# Antibody contacts with a type-5 uracil-DNA glycosylase

The starting design was an antibody Fv modelled against a type-5 uracil-DNA glycosylase from Alphaproteobacteria.

Target: MKKLIEPNKNCSKCRRLYNFRKKNQSKNPDWFNAPVPTFGELSSSLLIVGLAPGLQGANKTGRPFTGDYAGDLLYKTINKFNFSKGKYAGTIDDSLKLKNCTITNAVRCVPPQNKPISEEINNCNNFLKKTIEIHKNLKVIIALGLIAHKSIISAFNLKQKLYKFKHGNKHKIDNFILIDSYHCSRYNTNTRRLNEEMFEKIFFEAKKELKI

Starting design: VH: EVKLHQSGAELVNPGASVKISCKAPGYEDNDFRIEWVKQRPGHGLEWIGEINADLGIINYNEKFKDKATFTADTSSNTAYMQLSSLTSDDSAVYYCAKEALLYWGQGTTVTVSS VL: DIELTQSPSSMYASLGERVTITCKASQDAKGYLNWFQQKPGKSPKTLIYHADTLKDGVPSRFSGSGSGQDYSLIISSLEFEDMGIYYCLQPTPYTLTFGGGTKLELK

Modelled complex:
């Protein structure tokens, strides 16, 4: 095998997202402004799936969860649980290296107001499917939010109603365990939907399932 | 817009109990969480506590743990707060809210008569 | 618990005036501070959350700022409908707490 199949930098499968990306490229030509690639090693046993790049986060930096509040919480947490080494500094030139962990998004292009639509999620699902397939050592998938959960279920061609999303739920899917988490967004922490203890418990459970 | 609808005003005798309902929109991500607030002139606003019925989490402000009891029915998207052993100090407007008080119900006035 | 101290407790202001209301937390609130308005006989209406984020549908003349222990609500140009009582609240981490309120009256 084979290289991971990623969206082209000029991907235009989603007209609304393509146009939004081009508009932002005019305003901020030094930003990444492209579909954000998957981050991590193909040998990883843990896959973390987010929603989509943030405008001033991964759309600017080119690395998932890099440059926004959600990344601050995520990278702090995965470091605590030994899924990374080095220092996260919110930029792609920091010393951060992932350990046994890959991070991607259900939608690879920044959506207006951080809200992708169903068509965009479906259009982008093939990349998620291929990401899962190529990670031969994969045992645990963490869904960060409902949309990521639904995207993973769709990538396995399973019925959505058989796999209900709930923070902390575990689902057996083929040889994988899917663990649900609320998204680590600034909104979710500010509204008390998620706190650090709740988020850390997700990674504690992931380590248990990985037997490490 | 998130809309929360509370039950109507209550006039009750001292020592009785009252149960206030709060109907709120349900979410597909199974996060039915409701917060309760007391407002009384001269005492400001007080957070009574919260319930997340889907996660089985209930948190009471220590001041209210022997006064208020939270329940919920997720099938009808309705939360309840029961106030027990009512005294004149319990006469107030009670609000339900969501999303760390970003969205508020219309309020329920409880009046404890003598 | 984090105690919130609002200043002033009441004030008079003229139409078009810039109004600033402050809220001091007893310890670092980490930007988790919200502002809401309440008019007589009405339920509270949230204006600002997470210190500086304007809630959808709130006029742009409202803004919030601050970090650590010190936060402010600003009305850039006072309108007649802005009269009422303004409260700060901190929604995290454990017990939600409220400031004492600031009554804003037209001069």

Heavy- and light-chain residues carry the prefixes H: and L:, target residues have none, and numbering is sequential along each chain. All structures and effects came from prediction, without experimental confirmation.

The Fv met a basic surface with acidic side chains. H:E28 formed a salt bridge with K150, H:E50 with R192, and L:D52 with R186, while H:D29, H:D31 and H:E99 converged on R193. H:L102 and L:Y49 lay against Y187.

## Mutant 1

H:N52->R + L:P91->F was favored by the calculation and became the parent sequence. In CDR-H2, the asparagine had made no stable contact, whereas arginine reached the R193 backbone with a hydrogen bond. In CDR-L3, proline had only grazed N190 and R192; phenylalanine offered R192 a broad ring to rest against. Either gain may have outweighed the contacts lost between L:H50 and R186 and between L:L96 and R192.

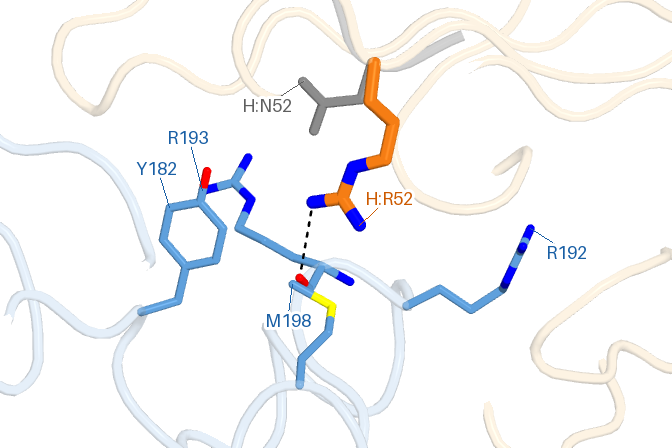
H:N52->R near Y182, R192, R193 and M198, with the old side chain gray, the new one orange and target residues blue. Each close-up shows one of several predicted models, with close polar atoms joined by dashes; the text follows the consensus of the predictions, so the two can differ.

## Mutant 2

With H:E28->D + H:D29->S, predicted affinity fell sharply, and no reliable pose emerged. In the parent sequence, these CDR-H1 acids touched L146 and F165 and paired with K150 and R193, respectively. Shortening one and neutralizing the other may have undermined both salt bridges.

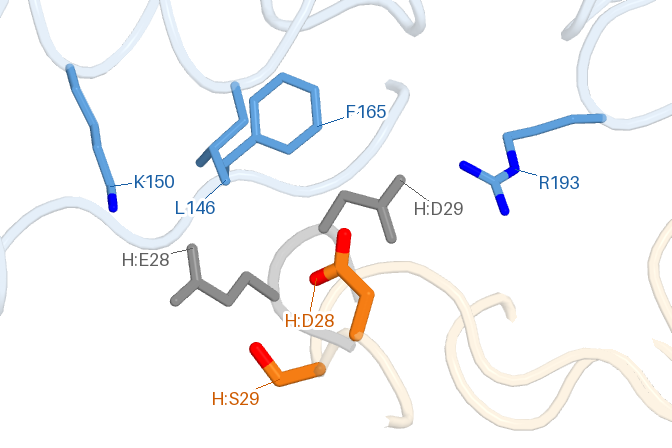
H:E28->D + H:D29->S laid onto the earlier pose, with L146, K150, F165 and R193.

## Mutant 3

The calculation strongly disfavored H:D54->E + H:E99->F and could not place the Fv with confidence. H:D54 had hydrogen-bonded to K166 through its backbone, which glutamate could in principle preserve. H:E99, in CDR-H3, had lain against Y187 and T191, so a bulky, uncharged ring in that polar setting seemed the likelier culprit.

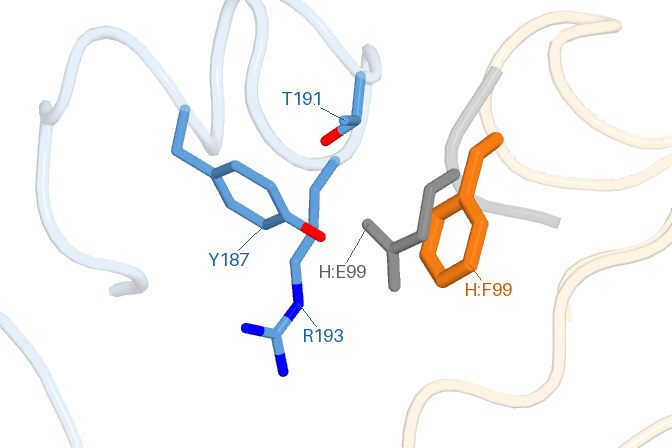
H:E99->F with Y187, T191 and R193.

## Mutant 4

H:R52->Y + L:F91->Y lowered predicted affinity steeply, leaving the pose uncertain. Tyrosine probably could not reproduce the flexible arginine's hydrogen bond to the R193 backbone, and an added hydroxyl at L:91 may have crowded the contact with R192.

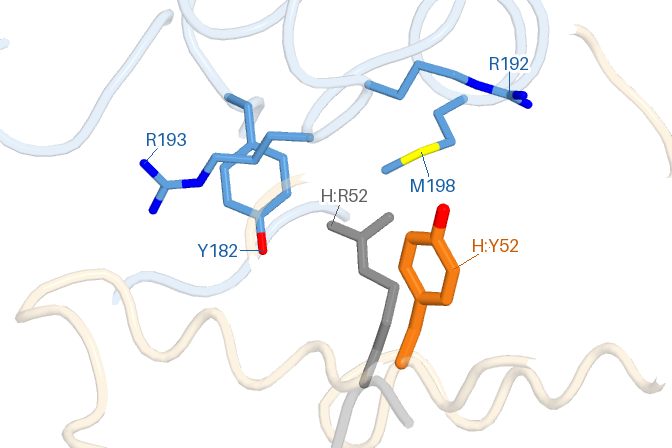
H:R52->Y with Y182, R192, R193 and M198.

## Mutant 5

The CDR-L2 pair L:H50->L + L:T53->Y was heavily disfavored by the calculation, with no trustworthy complex. Histidine had rested against N190, while threonine only brushed R186 and N190. Leucine may have suited this polar patch poorly, or tyrosine may have needed too much room.

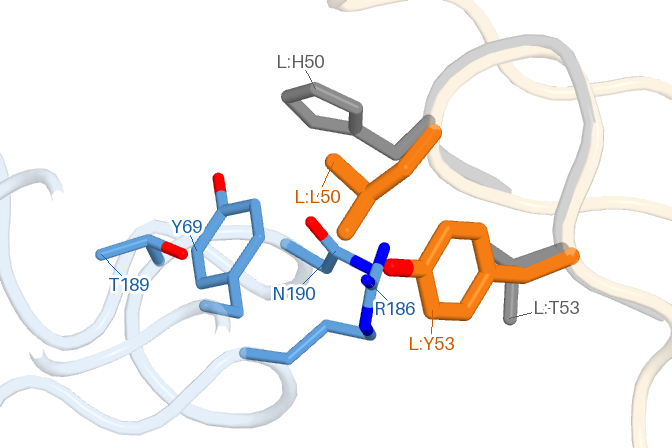
L:H50->L + L:T53->Y laid onto the earlier pose, with Y69, R186, T189 and N190.

## Mutant 6

After H:R52->T + H:Y103->F, predicted affinity dropped a long way and the docking was unresolved. Threonine was presumably too short to reach the R193 backbone. H:Y103 had only skimmed Y187, though an effect of losing its hydroxyl could not be excluded.

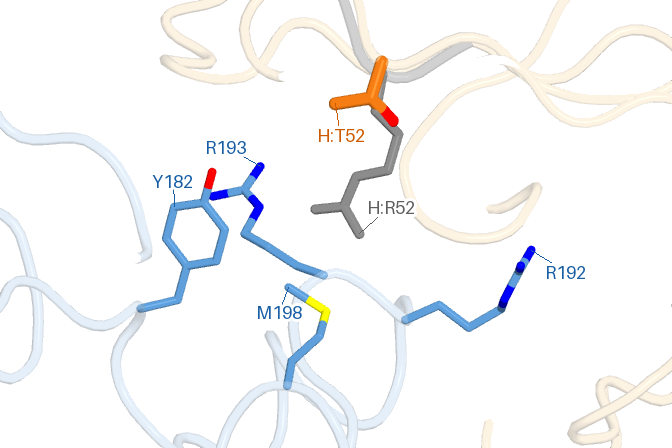
H:R52->T laid onto the earlier pose, with Y182, R192, R193 and M198.

## Mutant 7

H:R33->Y + H:L55->W brought a large fall in predicted affinity and no dependable pose. H:R33, in CDR-H1, had hydrogen-bonded to the backbone of T191 and R192, an arrangement tyrosine would struggle to copy. Tryptophan also added considerable bulk where leucine had touched K166.

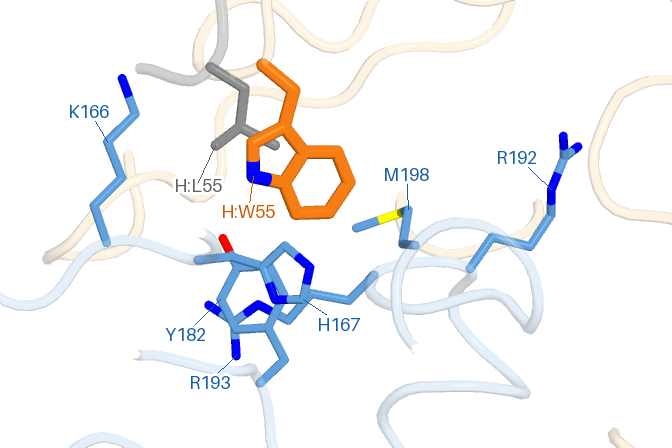
H:L55->W with K166, H167, Y182, R192, R193 and M198.

## Mutant 8

The calculation also strongly disfavored H:R33->T + L:F91->N, settling on no convincing arrangement. Both replacements shrank side chains that had contacted R192, probably sacrificing the arginine's backbone hydrogen bonds and the ring's packing together.

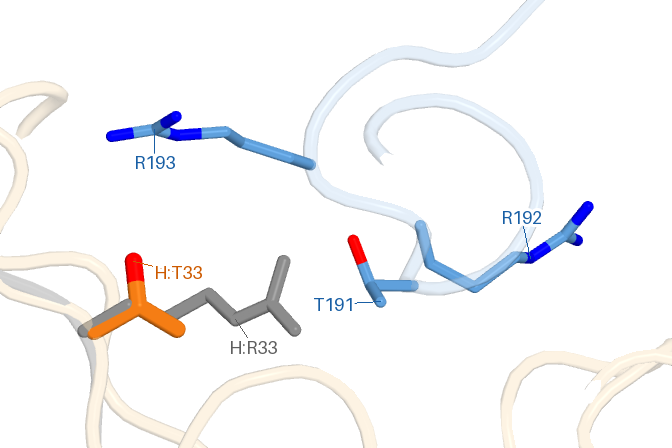
H:R33->T with T191, R192 and R193.

## Mutant 9

With H:N30->G + H:E50->L, predicted affinity rose, and this mutant became the parent sequence. Glycine gave up the asparagine's contacts with K164, F165, K166 and Y182, and leucine traded the R192 salt bridge for a glancing touch. Elsewhere, H:D54 gained a hydrogen bond to Y182, H:R33 settled against R193, and L:P93 met N195. The local losses did not explain the improvement; a more flexible CDR-H1 may have let neighboring residues seat better.

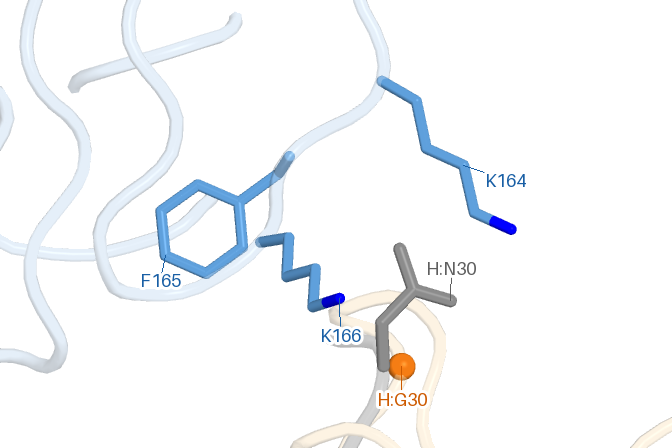
H:N30->G with K164, F165 and K166.

## Mutant 10

For H:R33->K + L:Y32->F, predicted affinity fell markedly and the pose became unreliable. H:R33 had bonded to the T191 backbone and leaned against R193, whereas L:Y32 lay only loosely near Y69, T189 and N190. Lysine kept the charge, which suggested that arginine's forked hydrogen-bonding group mattered, although the missing tyrosine hydroxyl could have contributed.

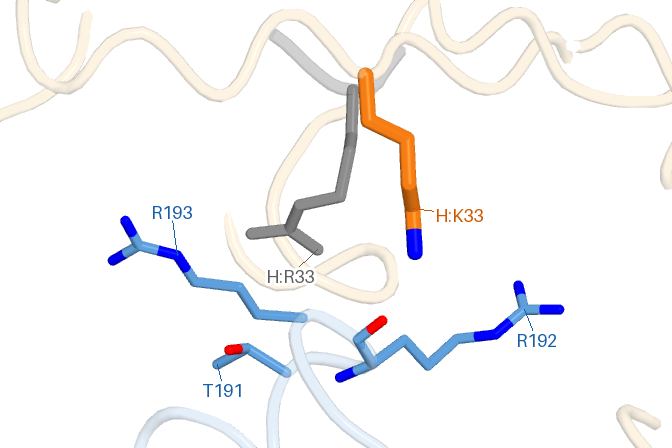
H:R33->K laid onto the earlier pose, with T191, R192 and R193.

## Mutant 11

H:E99->D + L:Y32->G left predicted affinity essentially unchanged and was not carried forward. Aspartate retained the hydrogen bond to Y187 but lost the packing against Y187 and T191. Glycine removed only marginal contacts in CDR-L1, while CDR-L3 lost backbone hydrogen bonds to R192 and its contact with N195. Apparently a shorter acid sufficed at H:99, and the L:32 ring was dispensable here.

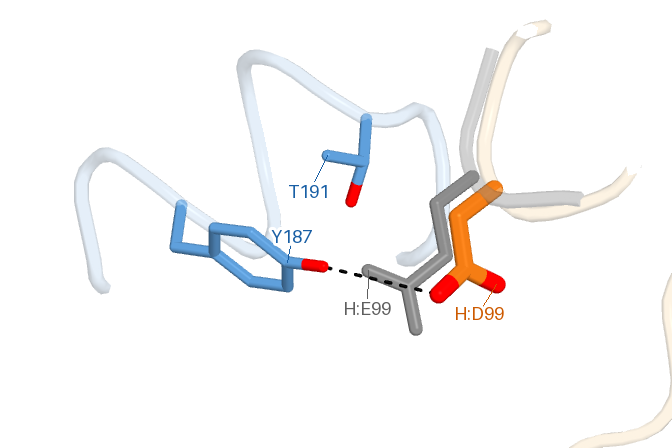
H:E99->D with Y187 and T191.

## Mutant 12

H:L50->E + L:T95->P was favored by the calculation and became the parent sequence. The restored glutamate made no stable target contact, and proline lost the threonine's backbone hydrogen bond to R192. H:E35 and H:R52 also let go of R192, and H:R33 stopped packing against R193. In exchange, H:R33 regained the R192 backbone, and L:Y32 closed against N190 and R192. Any benefit looked indirect, perhaps from proline stiffening CDR-L3.

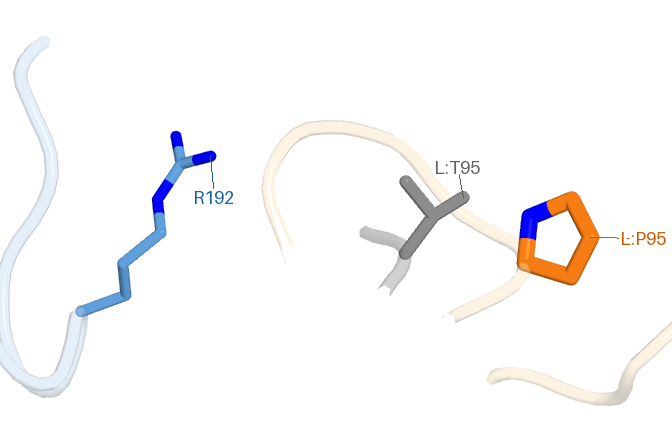
L:T95->P with R192.

## Mutant 13

H:D31->E + L:Y49->R sent predicted affinity sharply down. In CDR-H1, glutamate preserved the aspartate's Y182 contact and R193 salt bridge. The framework arginine still touched Y187 but lost the tyrosine's contact with T191, and H:L102 slipped off Y187. H:R33 and L:Y32 disengaged from R192 as H:R52 and L:Y94 engaged it. Exchanging a ring for a positive charge near this basic surface seemed the more probable cause.

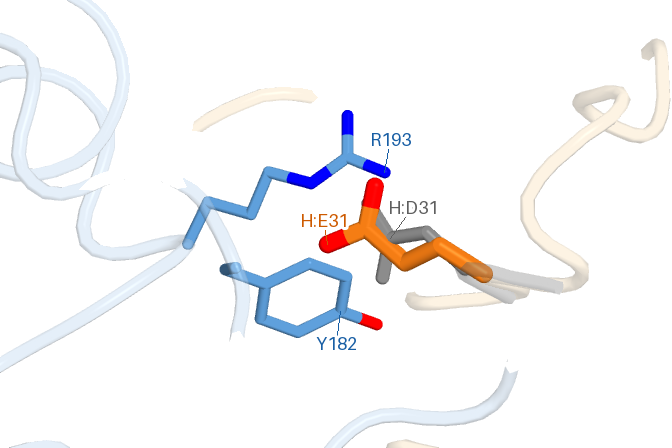
H:D31->E with Y182 and R193.

## Mutant 14

The calculation disfavored H:D31->W + H:E99->D. Tryptophan maintained contact with Y182 and R193 but could not form the salt bridge, while H:D99 kept both the Y187 hydrogen bond and its own R193 pairing. H:L55 gained M198, but the H:R33 bond to R192 and the H:D54 bond to K166 disappeared. Since H:D99 had been tolerated in mutant 11, suspicion fell mainly on the tryptophan.

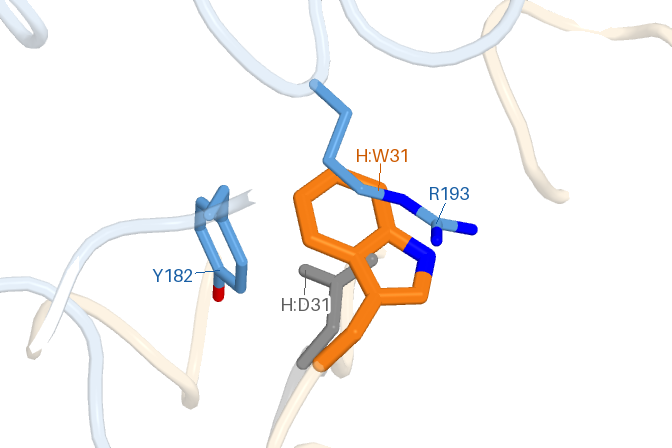
H:D31->W with Y182 and R193.

## Mutant 15

With H:D31->G + H:D54->S, predicted affinity fell severely and no credible pose remained. Glycine removed the side chain that had touched Y182 and paired with R193. Serine may have weakened the hydrogen bonding of H:D54 to Y182 and K166, and together the replacements stripped negative charge from a region facing basic residues.

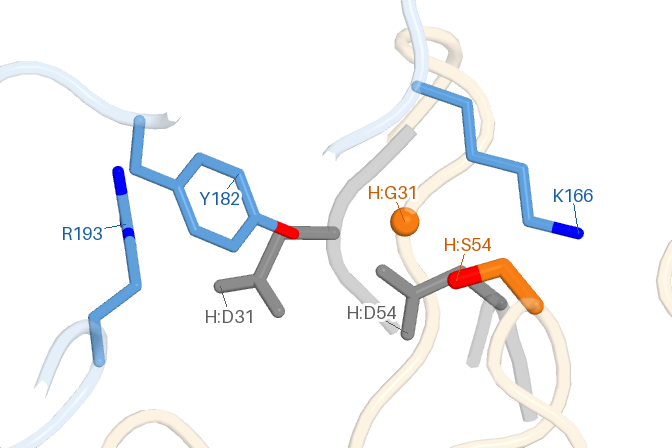
H:D31->G + H:D54->S laid onto the earlier pose, with K166, Y182 and R193.

## The resulting design

Mutant 12 was the best overall, carrying H:N30->G + H:N52->R + L:P91->F + L:T95->P, with H:E50 restored. Its predicted affinity was far above that of the start, although the modelled interface was only moderately confident.

Final design: VH: EVKLHQSGAELVNPGASVKISCKAPGYEDGDFRIEWVKQRPGHGLEWIGEIRADLGIINYNEKFKDKATFTADTSSNTAYMQLSSLTSDDSAVYYCAKEALLYWGQGTTVTVSS VL: DIELTQSPSSMYASLGERVTITCKASQDAKGYLNWFQQKPGKSPKTLIYHADTLKDGVPSRFSGSGSGQDYSLIISSLEFEDMGIYYCLQFTPYPLTFGGGTKLELK

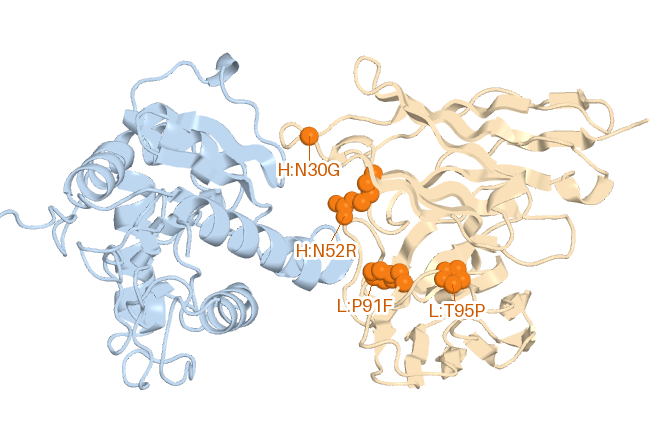
The whole final complex, with the target pale blue, the binder pale orange and side chains that differ from the start as orange spheres.

## What the target wants from a binder

Because the replacements came in pairs, individual preferences remain inferences. The predictions favored acids facing the target's basic residues: H:E28 at K150, and H:D29, H:D31 and either glutamate or aspartate at H:99 around R193. H:D54 supplied hydrogen bonds to K166 and Y182.

They also favored arginines at H:33 and H:52 to engage the backbone from T191 to R193, and rings along the neighboring surface: L:F91 at T191 and R192, L:Y49 at Y187 and T191, and L:H50 at N190. Glycine at H:30 and proline at L:95 accompanied gains without stable target contacts of their own.

On these calculations, the changes to avoid were replacing either arginine, neutralizing the acids around R193, putting a positive charge at L:49, and introducing large aromatics at H:31, H:55 or H:99.